Q: An arginine sits near the end of a helix on the target, the endodeoxyribonuclease RusA from unclassified Ackermannviridae. The binder facing it is an antibody Fv.

The target sequence is: MITVDLPFRLPGANEYTNACRRNRFAGGKVKSDYTQAVALYFRGLPPVTEPVKIRFIWHERTRRRDKDNVAFGKKFILDGMQSAGFLPNDNNRWVVGFEDCFVYDGRDGVEIEIIEKMEE

The starting design is: VH: QVQLVESGGGVVQPGRSLRLSCAASGFTFSYYVMHWVRQAPGKGLEWVALIESDGNDKYYADSVKGRFTISRDNSKNTVYLQVNTLRAEDTALYYCAREIGDLYESTPFGLAYWGQGTLVTVSS VL: QSVLTQPPSVSAAPGQMVTISCSGSSSNTVFFPFSWYQHLPGTAPKLLIYDNNKRPSGIPDRFSGSKSGTSVTLGITGLQTGDEADYYCGTPDPSTQGYVFGGGTKLTVL

How do they meet?

A: All the complexes here are models, and the binding outcomes are predictions drawn from them, not measurements. The heavy chain (HC) meets that arginine, Arg43, and the following loop, while the light chain (LC) rests on the helix. Residues marked HC or LC are the binder's, and the others are the target's. Numbering is sequential along each chain.

Q: Is it true that glutamate in place of LC Gln97 would leave binding unaffected?

A: No, predicted binding drops sharply. The glutamine, in CDR-L3, only grazes Leu40 and Arg43, yet with glutamate the binder cannot be placed reliably. Those faint contacts don't explain so large a loss. The starting design remains the baseline.

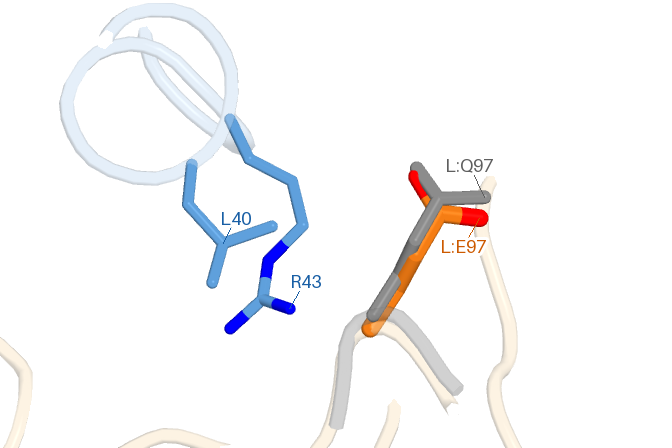
Glutamate (orange) in place of LC Gln97 (gray), with the target's Leu40 and Arg43 in blue. These views use one predicted model apiece and draw its polar contacts as dashes; the text follows the consensus of the predictions, so the two can differ.

Q: Would leucine in place of HC Glu52 help or hurt the interaction?

A: It is predicted to help, and becomes the baseline. The glutamate, in CDR-H2, lies against Arg43 and hydrogen-bonds to the Gly44 backbone. Leucine keeps the packing and gives up the bond, so perhaps the acid costs more to pull out of water than that bond repays.

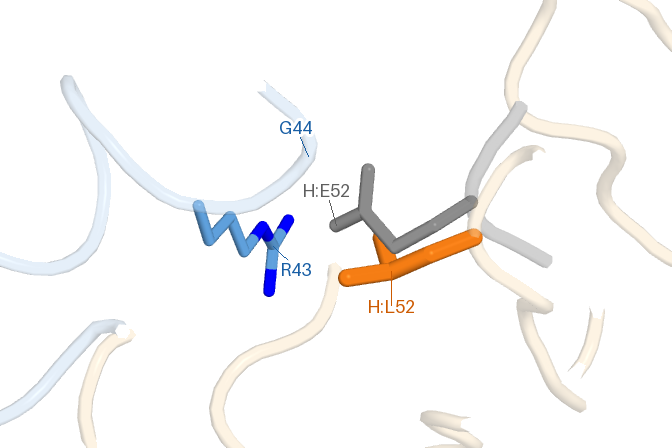
Leucine in place of HC Glu52, beside Arg43 and Gly44.

Q: If the baseline acquires arginine in place of HC Leu52, which way does binding move?

A: Upward, the models suggest, and this mutation is carried forward. Where leucine rests on Arg43, arginine reaches Gly44 and Pro47 and hydrogen-bonds to the Ala84 backbone. Its length and hydrogen-donating tip seem to suit this surface. Elsewhere, HC Glu99 gains a salt bridge with Arg43, LC Pro92 and LC Pro94 settle against Leu40, and HC Tyr104 leaves Pro46.

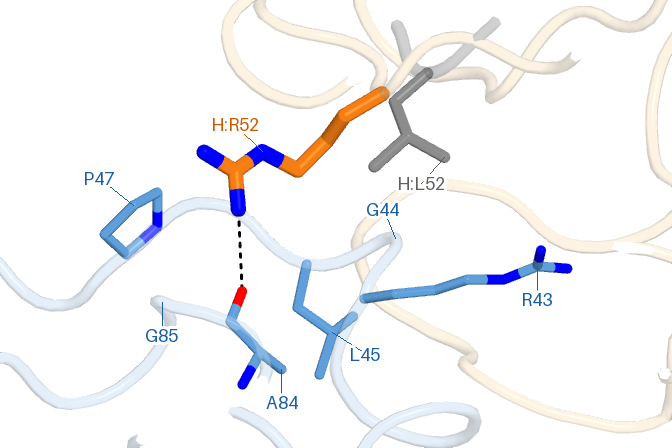
Arginine in place of HC Leu52, with Arg43, Gly44, Pro47 and Ala84.

Q: Is the variant with lysine in place of HC Asp57 worse at binding than the baseline?

A: No, it is predicted to be better, and becomes the new baseline. Both residues merely brush Ala84 from CDR-H2, although HC Arg52 now also meets Pro46. A less negative CDR-H2 may be favorable, as the mutations at HC position 52 also suggest, but the direct contacts offer no explanation.

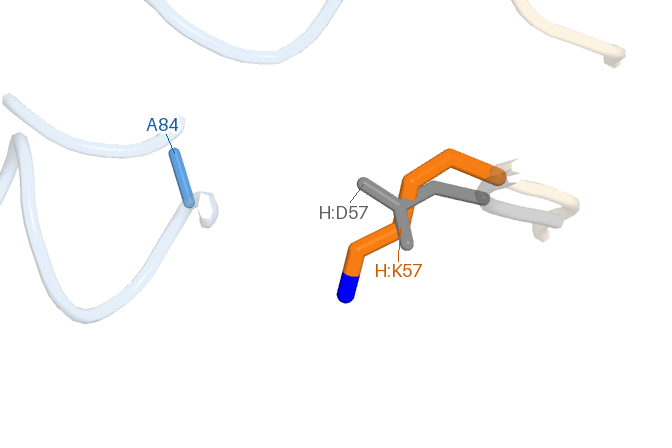
Lysine in place of HC Asp57, near Ala84.

Q: How does leucine in place of LC Pro94 affect the thermodynamic favorability of binding?

A: Computed favorability is about the same, so the baseline stands. Proline in CDR-L3 touches Leu40, whereas leucine lies against Gln36 and Ala37. Trading one patch of the helix for another appears to be an even exchange.

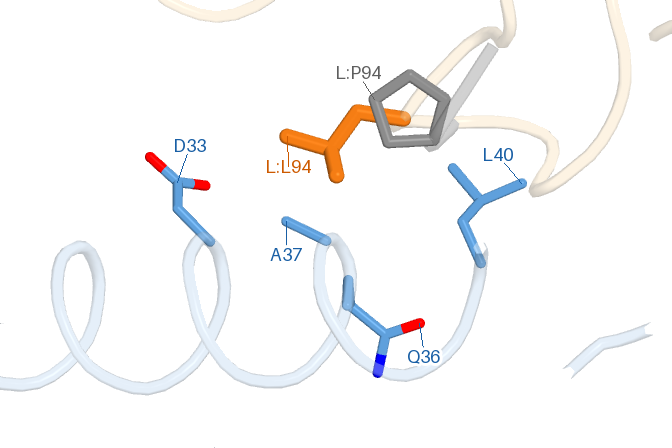
Leucine in place of LC Pro94, with Asp33, Gln36, Ala37 and Leu40.

Q: Tell me if arginine in place of HC Ser53 compromises binding.

A: No, predicted binding is intact, though no better, and the serine stays. It skims Gly44 and Pro46 from CDR-H2. Arginine adds a hydrogen bond to the Gly44 backbone, but HC Arg52 loses Pro46, and the two changes may cancel.

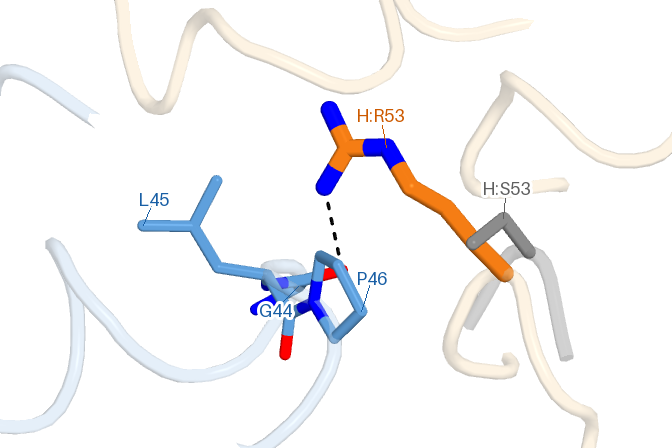
Arginine in place of HC Ser53, beside Gly44, Leu45 and Pro46.

Q: This round combines leucine in place of HC Ser53, tyrosine in place of HC Thr107 and isoleucine in place of HC Phe109. Is it true that binding would be unaffected?

A: No, it is expected to fall steeply, and none is kept. In CDR-H3, HC Phe109 covers Leu40 and Tyr41, while isoleucine finds no lasting contact. The tyrosine meets Tyr41, as the threonine does, and the leucine only skims Gly44. HC Arg52 shifts from Gly44 and Pro46 to Arg43, and LC Gly98 loses its backbone hydrogen bond to Arg43. Losing the phenylalanine ring is a plausible cause, but this round doesn't isolate it.

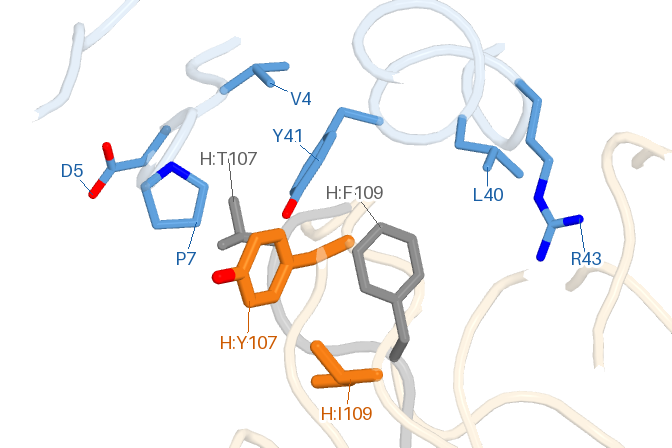
Tyrosine in place of HC Thr107 and isoleucine in place of HC Phe109, with Leu40, Tyr41 and Arg43.

Q: Would tryptophan in place of LC Pro92 help or hurt?

A: It is predicted to hurt badly, so the baseline holds. The proline sits against Leu40, and the tryptophan variant has no dependable bound arrangement. The large ring may not fit, or CDR-L3 may need proline's rigidity.

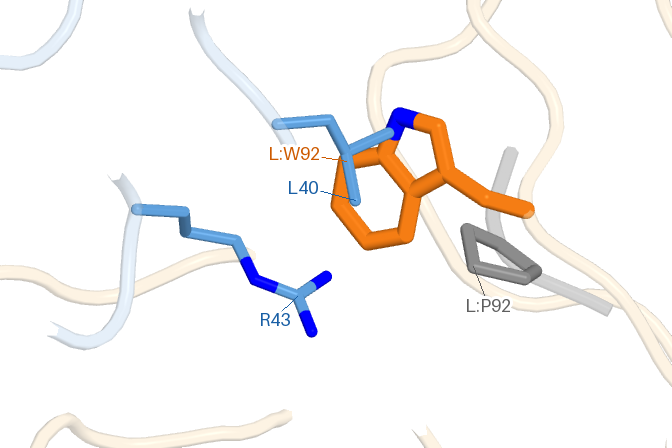
Tryptophan in place of LC Pro92, laid onto the earlier design's pose near Leu40 and Arg43.

Q: Suppose the baseline acquires alanine in place of HC Glu99, tyrosine in place of HC Phe109 and leucine in place of LC Phe32. Which way does binding move?

A: Far downward, by prediction, and the set is discarded. In the baseline, HC Glu99 in CDR-H3 pairs with Arg43, both phenylalanines press against Leu40 and Tyr41, and LC Phe32 in CDR-L1 also meets Ala37. The variant yields no trustworthy complex. Disturbing a salt bridge and aromatic packing together could account for that, but no single mutation can be blamed.

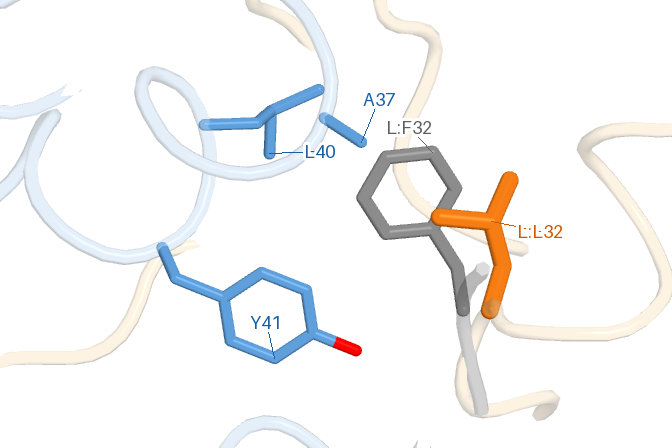
Leucine in place of LC Phe32, laid onto the earlier design's pose near Ala37, Leu40 and Tyr41.

Q: Take valine in place of HC Ser53, arginine in place of HC Glu105 and leucine in place of LC Pro94. Is that variant worse than the baseline?

A: No, modeled binding is better, and all three are carried forward. Valine nestles against Pro46, which serine hardly reaches. In CDR-H3, a glutamate grazing Thr3 gives way to an arginine that forms a salt bridge with Asp5. The leucine again trades Leu40 for Gln36 and Ala37. HC Arg52 also gains Leu45, while HC Tyr104 and LC Gln97 hydrogen-bond to the backbones of Thr3 and Leu40, respectively. The leucine is neutral alone, which points toward the HC mutations or the combination.

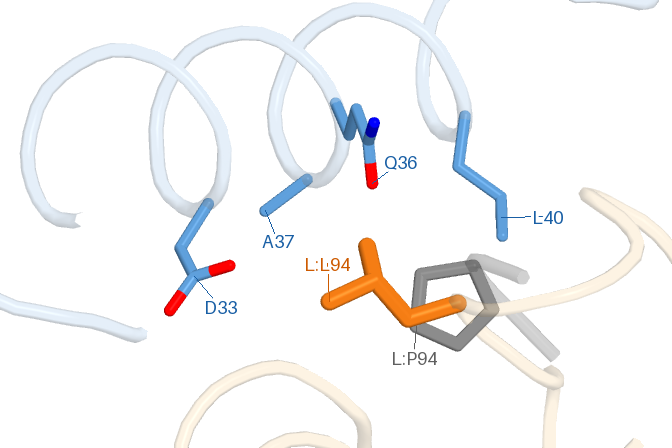
Leucine in place of LC Pro94, beside Asp33, Gln36, Ala37 and Leu40.

Q: How is the favorability of binding affected by tryptophan in place of HC Tyr59?

A: It is computed to be essentially unchanged, so tyrosine stays. Either ring lies against Arg43 from CDR-H2, and the larger one apparently adds nothing useful.

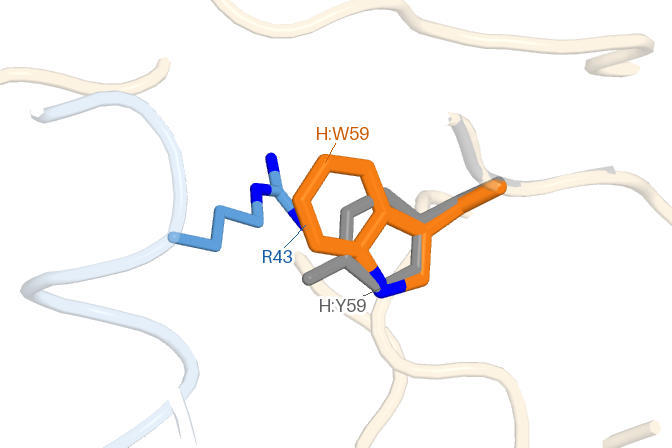
Tryptophan in place of HC Tyr59, beside Arg43.

Q: Tell me if aspartate in place of LC Phe31 compromises binding.

A: Yes, predicted binding is severely compromised, and the baseline stands. This CDR-L1 phenylalanine fits among Phe8, Asp33, Tyr34 and Ala37, and its backbone hydrogen-bonds to Tyr41. Aspartate only brushes Pro7 and Phe8. HC Thr107 also loses Tyr41, LC Pro92 loses Leu40, and LC Gly98 loses its bond to Arg43. New contacts, HC Pro108 with Tyr41 and LC Thr29 with Asp33, don't compensate. A small acid probably suits neither this largely nonpolar patch nor the charge on Asp33.

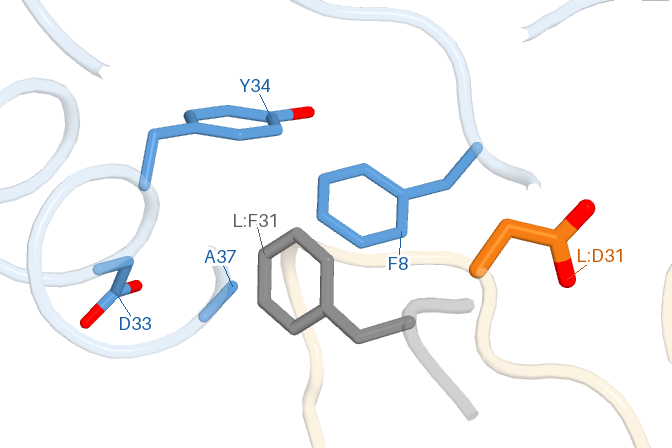
Aspartate in place of LC Phe31, with Phe8, Asp33, Tyr34 and Ala37.

Q: Is it true that leucine in place of HC Tyr59 would leave binding unaffected?

A: Yes, the prediction is about level, and the mutation isn't kept. Leucine scarcely reaches Arg43, so a ring there seems dispensable. HC Lys57 gains a hydrogen bond to the Ala84 backbone while HC Arg105 loses its salt bridge with Asp5, changes that may offset each other.

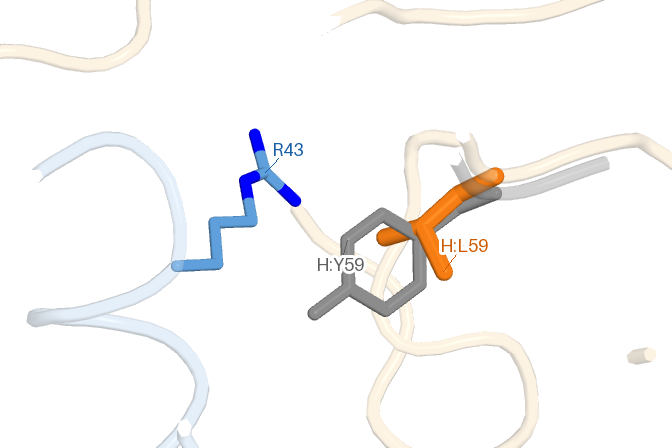
Leucine in place of HC Tyr59, near Arg43.

Q: Would asparagine in place of HC Val53 help or hurt?

A: Hurt, according to the models, so valine stays. Both touch Pro46, but with asparagine HC Leu50 loses Arg43, HC Arg52 loses Leu45, and HC Arg105 loses its bridge to Asp5, although HC Leu103 gains Pro46. Nonpolar valine may sit better on the proline ring and steady its neighbors.

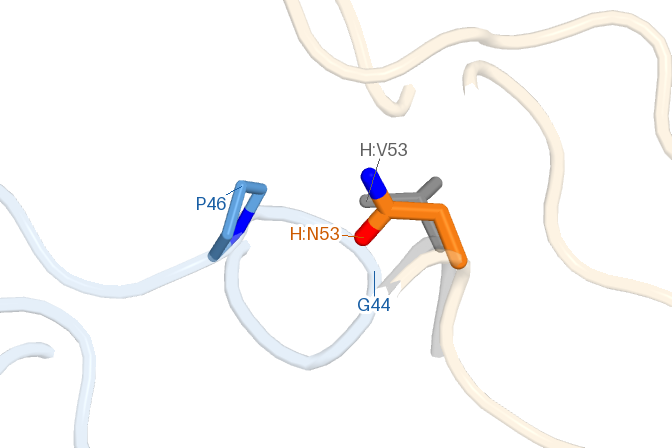
Asparagine in place of HC Val53, beside Gly44 and Pro46.

Q: If the baseline acquires glutamate in place of HC Tyr104, where does binding go?

A: Probably nowhere: the prediction is flat, and the baseline is unchanged. Both residues make the same backbone-to-backbone hydrogen bond from CDR-H3 to Thr3, which likely explains why the side chain matters little.

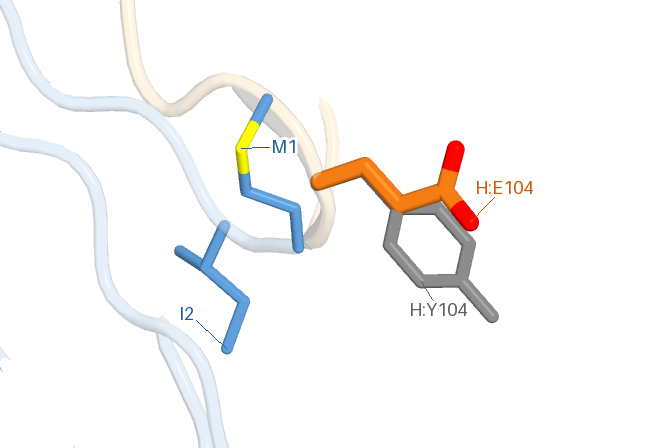
Glutamate in place of HC Tyr104, near Met1 and Ile2.

Q: Which design comes out best overall?

A: The one from round ten, carrying HC Arg52, HC Val53, HC Lys57, HC Arg105 and LC Leu94. It is predicted to bind far better than the start.

Its sequence is: VH: QVQLVESGGGVVQPGRSLRLSCAASGFTFSYYVMHWVRQAPGKGLEWVALIRVDGNKKYYADSVKGRFTISRDNSKNTVYLQVNTLRAEDTALYYCAREIGDLYRSTPFGLAYWGQGTLVTVSS VL: QSVLTQPPSVSAAPGQMVTISCSGSSSNTVFFPFSWYQHLPGTAPKLLIYDNNKRPSGIPDRFSGSKSGTSVTLGITGLQTGDEADYYCGTPDLSTQGYVFGGGTKLTVL

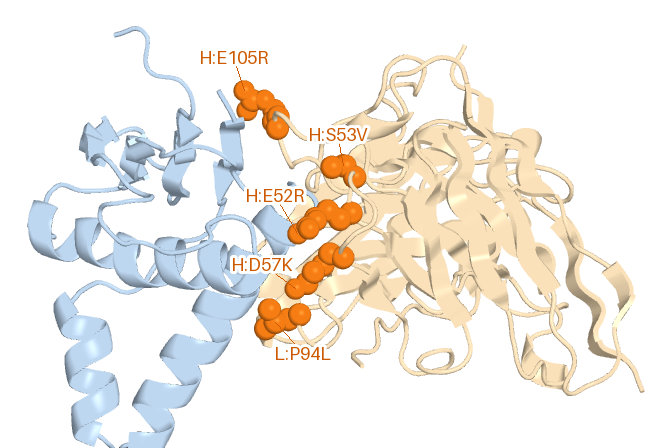
The whole final complex, with the target pale blue, the binder pale orange and the side chains that differ from the start as orange spheres.

Q: What does this target want from a binder?

A: Along the helix, the predictions favor aromatic packing: LC Phe31 beside Phe8 and Tyr34, with LC Phe32 and HC Phe109 over Leu40 and Tyr41. They also favor compact LC Pro92 against Leu40, neutral LC Gln97, and acidic HC Glu99 paired with Arg43. The evidence for LC Phe32, HC Phe109 and HC Glu99 comes only from combined mutations.

Facing the loop from Gly44 to Pro47, they favor a more positive CDR-H2, with long HC Arg52 and HC Lys57, plus small, nonpolar HC Val53. CDR-H3 meets the strand at Thr3 through its backbone, and HC Arg105 pairs with Asp5, though that bridge's own worth is uncertain. HC positions 59 and 104 and LC position 94 tolerate the alternatives tried.

The predictions argue against acids at LC positions 31 and 97 or HC positions 52 and 57, a bulky ring at LC position 92, and asparagine at HC position 53.